Student: The target is a bacterial plasmid stabilization protein: MRLVFLPQAEMDLEAIGDYIARDNPRRAISFVRELRGQCRKITEAPKAYRPRPELGKGLRSCAYGNYVVFFFEELGLVRIVRVLHGAMDIEAQFAEKGK

The starting minibinder is: MNPVEQAEMLGTISNILRRQQEEHASKPFSPEIQAKIARLESLIKGARENGDKHDEEIVNLLVQIVQLKKAQ

Backbone model:
């Protein structure tokens, strides 16, 4: 199954790495790698993850540490939409940015 | 490590190095740290010139540079 990161998800990952790197650059590198690895694992069984229809049609989420990966699957393609810290106002993030 | 994963890690490292350069623009590294960084950069250059099969080595050397710049 194919995997694509939408532009905003790439920006989210960069910001996460930059945030962690202020205190621990080695951990920033390893954690962003772990997040991307978890996104690849989603492609093994995307329908096993929690549906989030209140945030968008077909949207699902996958928690990893203090972060939540938001994605949807369509026609054999998993699209990573956002990667957000669990403490954020998640609904506000999706209301402003669409998916 | 596969080529996609390597590119992703190099991108993350590149972003961190750019932020470190911005943060240290007015605070030069000590001569000792500069020498260690230069040696690591030389090893990276050699690994790239000897072919493409040192991908994991190149990433590890770049991580060491990142750590040296943070410790300064």
């Amino acid at each position: 199954m194919r995997l694509v990161f939408l532009p905003q998800a790439e920006m989210d990952l960069e910001a996460i790495g930059d945030y962690i790197a202020r205190d621990n650059p080695r951990r920033a590198i390893s954690f962003v790698r772990e997040l991307r690895g978890q996104c690849r694992k989603i492609t093994e069984a995307p329908k096993a993850y929690r549906p989030r229809p209140e945030l968008g049609k077909g949207l699902r989420s996958c928690a990893y540490g203090n972060y939540v990966v938001f994605f949807f699957e369509e026609l054999g393609l998993v699209r990573i939409v956002r990667v957000l810290h669990g403490a954020m106002d998640i609904e506000a993030q999706f209301a402003e940015k669409g998916k | 490590m596969n080529p996609v994963e390597q590119a992703e890690m190099l991108g993350t490292i590149s972003n961190i190095l750019r932020r470190q350069q911005e943060e240290h623009a007015s605070k030069p590294f000590s001569p000792e740290i500069q020498a260690k960084i230069a040696r690591l950069e030389s090893l990276i250059k050699g690994a790239r010139e000897n072919g493409d099969k040192h991908d994991e080595e190149i990433v590890n050397l770049l991580v060491q540079i990142v750590q040296l710049k943070k410790a300064q």

Where do they meet?

Tutor: Binder helices 1 and 3 lie against a helical, arginine-rich surface. Binder M9, T12, I13, I16 and V63 gather around target I29, while charged side chains pair with target E14, D18, R22, R33, R36 and R40. All structures and binding outcomes here are predicted by a model, not measured.

Student: Each step builds on the best design so far, the reference. What does the substitution T12L do?

Tutor: Computed binding goes up sharply, making this the reference. Leucine, like threonine, rests against target I29 and V32, and may bury more nonpolar surface here. Contacts also shift elsewhere: binder N60 gains a hydrogen bond to target R26, and binder V59 reaches target I29 as I16 and V63 leave it.

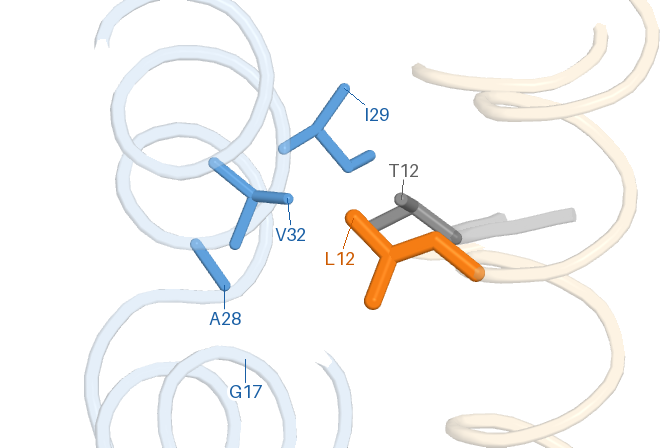
T12L beside target I29 and V32, with the old side chain gray, the new one orange and target residues blue. Here and below, any dashes link polar atoms that lie close in one sampled model; the text goes by what most predictions agree on, which may be fewer bonds.

Student: What about M9W+R19K, in helix 1?

Tutor: It scores far below the reference. M9 grazed target I29, and R19 formed a salt bridge with target D18. The variant has no reliable placement, so neither substitution can be singled out.

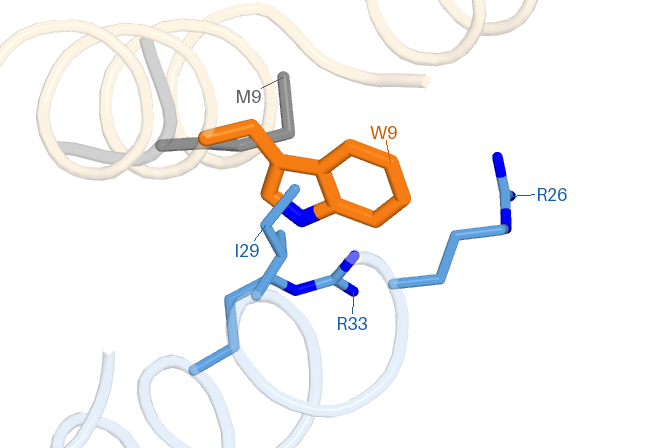
M9W with target R26, I29 and R33.

Student: And S26G+N60D?

Tutor: This is a better predicted binder and becomes the reference. In helix 3, D60 turns the hydrogen bond with target R26 into a salt bridge. Binder loop position 26 makes no lasting contact either way. Charge pairing may help, but the substitutions' effects aren't separated.

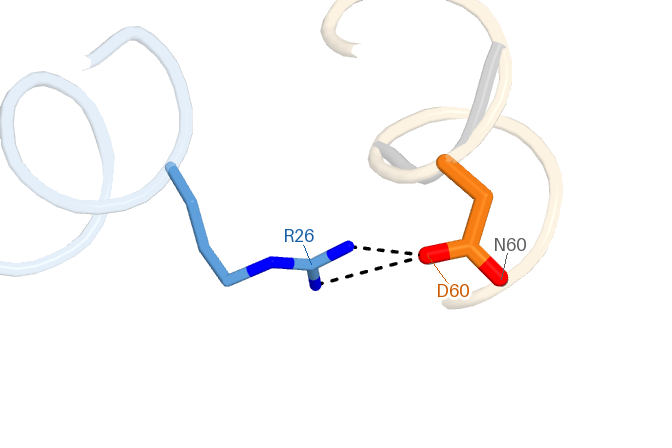
N60D beside target R26.

Student: What happens with L62A?

Tutor: Computed binding goes down steeply. Leucine in helix 3 touches target P25 and I29, whereas alanine reaches only P25. Helix 1 gains contacts, but these apparently cannot replace leucine's cover of that hydrophobic patch.

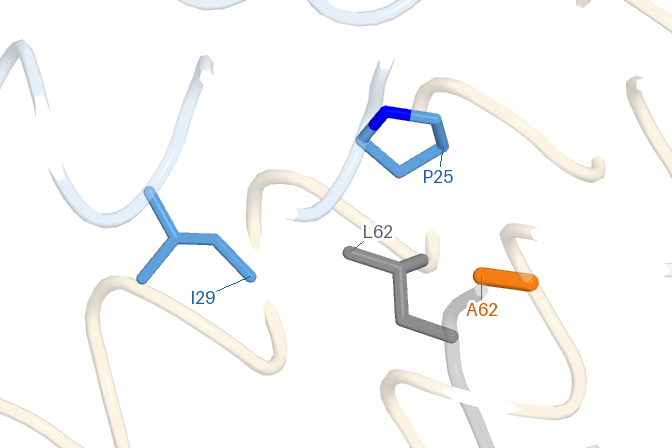
L62A with target P25 and I29.

Student: How does L12T+I13V fare?

Tutor: It scores above the reference and replaces it. The restored threonine still meets target I29 and V32, and the smaller V13 still meets target I29. The contacts don't explain the gain, but leucine at 12 is evidently dispensable alongside V13.

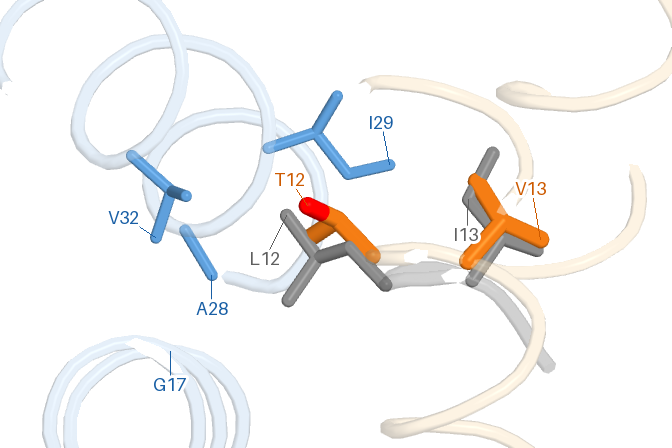
L12T+I13V with target G17, A28, I29 and V32.

Student: What about M9W+Q21E?

Tutor: That is a much poorer predicted binder. M9 only brushed target I29, and binder Q21 had no stable contact. The model cannot place the variant with confidence, leaving the cause unclear.

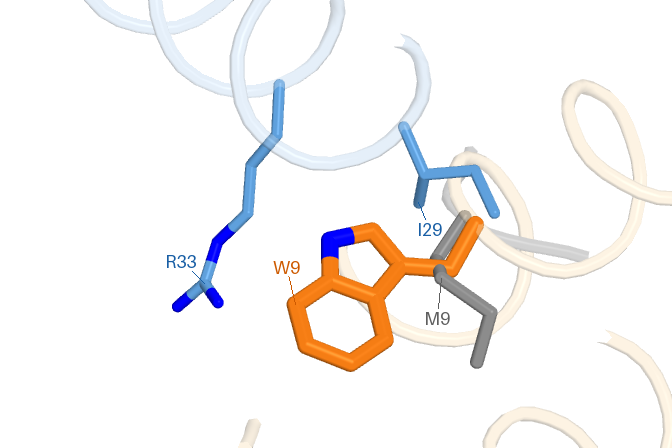
M9W near target I29 and R33.

Student: And T12V+E56I?

Tutor: Computed binding goes down. Valine keeps threonine's contacts with target I29 and V32, and position 56 in helix 3 has no steady partner before or after. Binder E5 loses its salt bridge to target R40, while E8 gains one to target R33. These shifts don't clearly explain the drop.

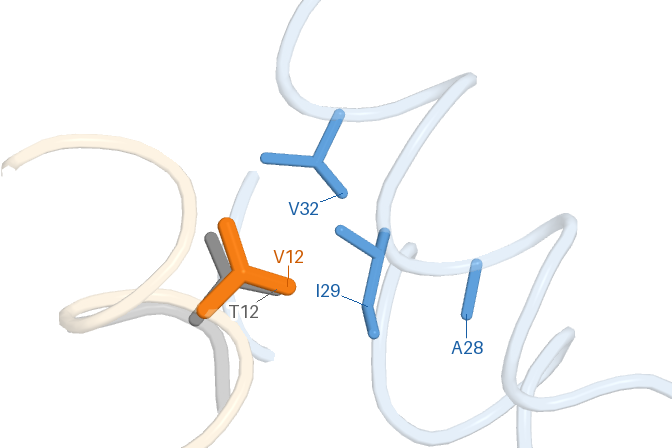
T12V with target A28, I29 and V32.

Student: What does M1W+N15D do?

Tutor: It scores far below the reference, with no dependable pose. The terminal M1 lay against target R33, and N15 against target E14. Aspartate might repel that glutamate, though losing methionine could matter too.

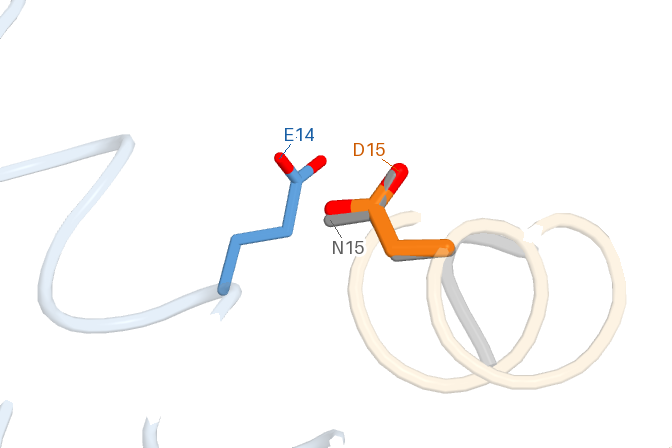
N15D beside target E14.

Student: How about I16R+V59A?

Tutor: Computed binding goes down heavily, and the placement becomes uncertain. I16 touched target A21, while V59 touched target R26 and I29. Putting a charge on a nonpolar spot and shortening a packing side chain could each be costly.

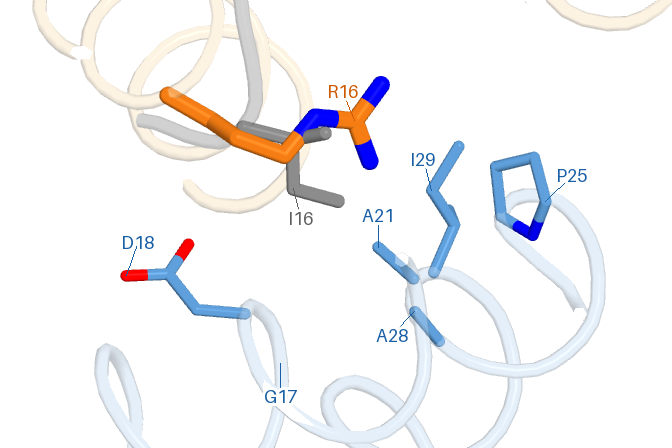
I16R, laid onto the earlier design's pose, near target G17, D18, A21 and I29.

Student: And E8D+V63T?

Tutor: It scores about level, so the reference stays. The shorter D8 keeps the contact with target R36 and the salt bridge to target R40. T63 only skims target P25 and R26, where valine sat closely. Retaining the charge at 8 may be what makes shortening tolerable.

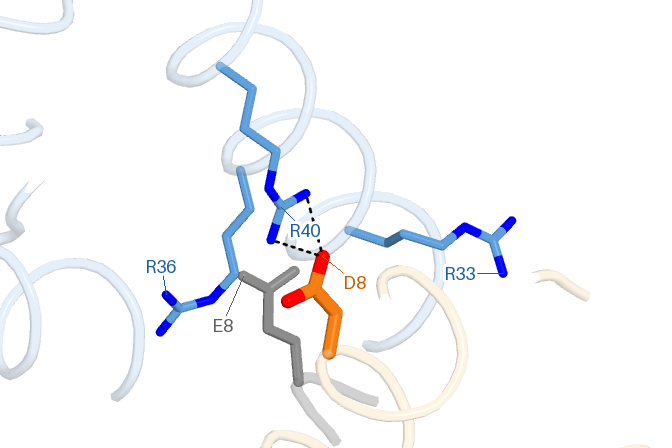
E8D with target R33, R36 and R40.

Student: What comes of E5W+V59N?

Tutor: It is a far poorer predicted binder. W5 leans on target R33 but gives up glutamate's salt bridges to target R33 and R40. Polar N59 hardly reaches target R26 and I29, valine's former partners. Either loss could contribute.

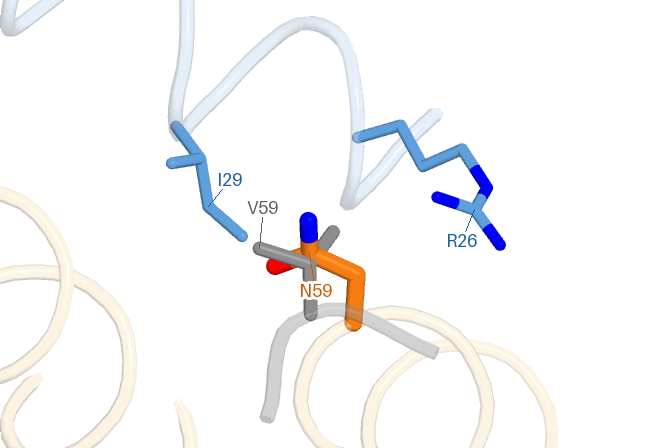
V59N with target R26 and I29.

Student: What about M1E alone?

Tutor: Computed binding goes down sharply. Methionine rested on target R33, and although glutamate could in principle pair with arginine, no reliable pose emerges. Perhaps this position depends on flexible, nonpolar packing along the arginine side chain.

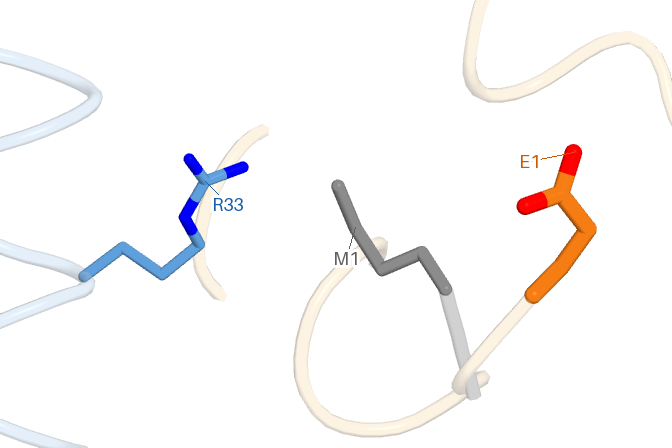
M1E beside target R33.

Student: And E8Y+V13M?

Tutor: The pair scores far below the reference. Tyrosine still touches target R36 but loses the salt bridge to target R40. M13 keeps valine's contact with target I29, while binder L62 loses its own. Lost charge pairing or crowding may be responsible.

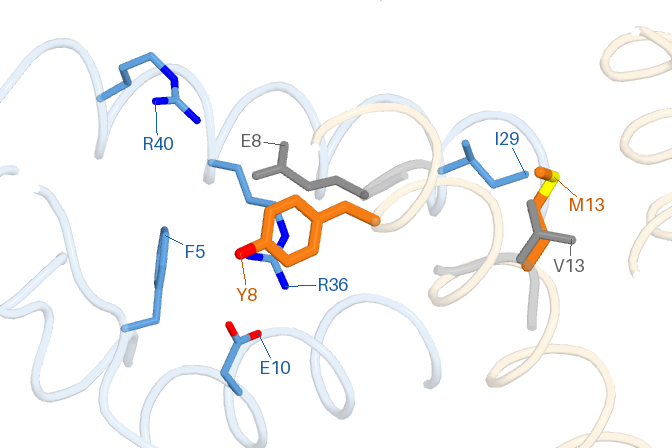
E8Y+V13M with target I29, R36 and R40.

Student: How does E8W+L62Y do?

Tutor: It is a much poorer predicted binder. W8 stays against target R36 without the bridge to target R40. Y62 keeps target I29 and adds packing and a backbone hydrogen bond at target P25, but binder E5 and R18 lose salt bridges. As in the previous step, removing the acid at 8 is a plausible but unisolated cause.

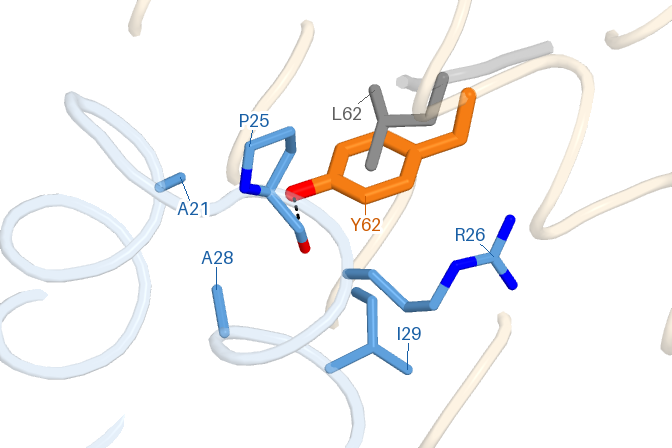
L62Y with target P25, R26 and I29.

Student: What about R19K+D60N?

Tutor: Computed binding is essentially unchanged, and the reference stands. Lysine lies against target D18 as arginine did, and N60 trades the salt bridge with target R26 for a hydrogen bond. That cautions against crediting the earlier S26G+N60D gain to charge alone.

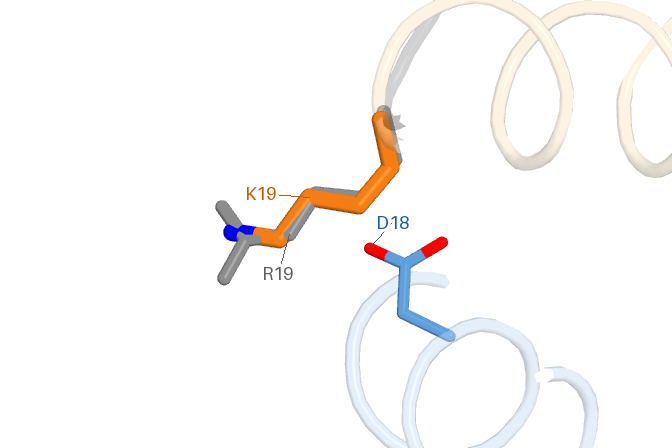
R19K beside target D18.

Student: And M9W+K69L?

Tutor: Computed binding goes up, and this becomes the reference. Tryptophan settles onto target I29, which methionine only grazed, while position 69 in helix 3 has no steady contact either way. Binder E23 gains a salt bridge to target R22, and L62 reaches target P25. Fuller packing may help, but M9W also appears in two steep drops, so its surroundings seem to matter.

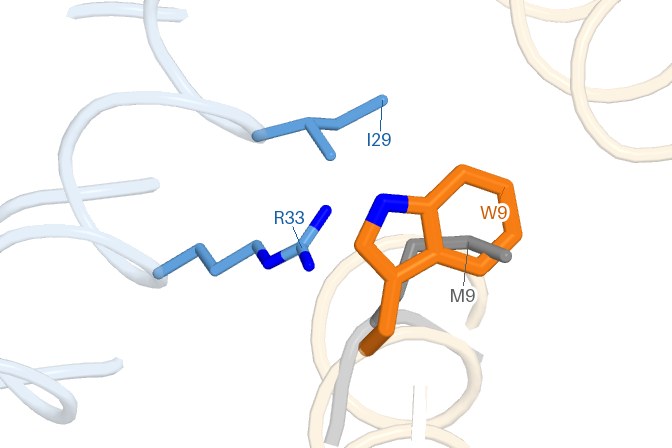
M9W with target I29 and R33.

Student: What does V63T do alone?

Tutor: It scores about the same, so the reference keeps valine. Close contact with target P25 gives way to a light touch on target P25 and R26, suggesting that this position tolerates a polar group of similar size.

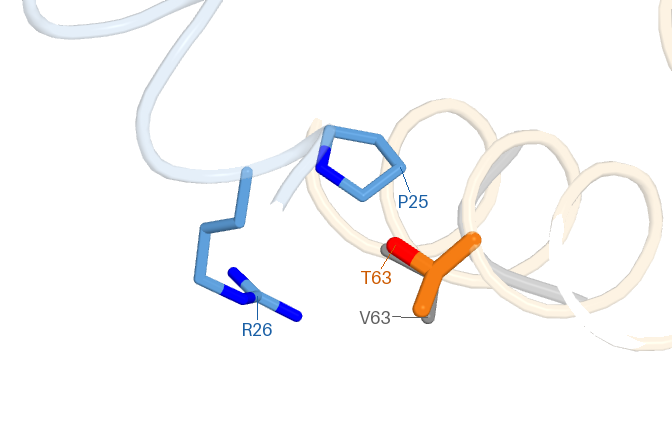
V63T with target P25 and R26.

Student: Which design is best overall?

Tutor: The one carrying M9W+I13V+S26G+N60D+K69L, a far better predicted binder than the start, with a confidently modelled interface: MNPVEQAEWLGTVSNILRRQQEEHAGKPFSPEIQAKIARLESLIKGARENGDKHDEEIVDLLVQIVQLLKAQ

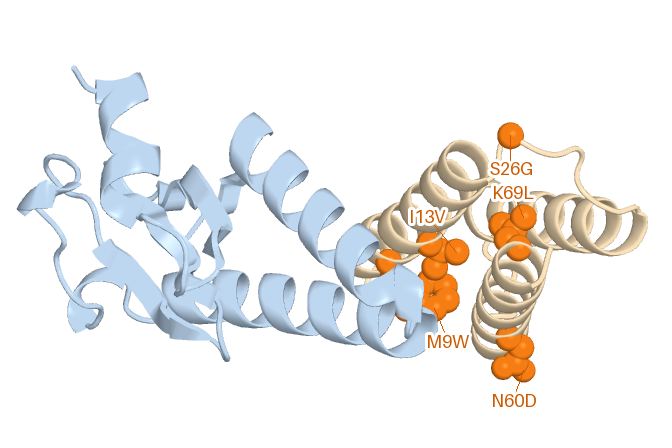
The final complex, with the target pale blue, the binder pale orange and side chains that differ from the start as orange spheres.

Student: So what does this target want from a binder?

Tutor: The predictions favor a largely nonpolar center over target A21, P25, I29 and V32. Binder W9, T12, V13 and I16 supply it from helix 1, and V59, L62, V63 and V66 from helix 3. The case for leucine's reach at 62 is especially clear. Position 12 takes threonine or leucine, 63 takes valine or threonine, and tryptophan at 9 is favored only in the combination with K69L.

Around that center, they favor complementary charges: binder E5 and E8 toward target R40, E23 toward target R22, E56 and D60 toward target R26, R18 toward target E14, and K70 toward target D23. Asparagine also appears acceptable at 60, and methionine is preferred at 1, against target R33.

They disfavor alanine at 62 and glutamate at 1. With less certainty, because the evidence comes from paired substitutions, they also argue against aromatics at 5 or 8, an acid at 15, arginine at 16, and a smaller or polar residue at 59.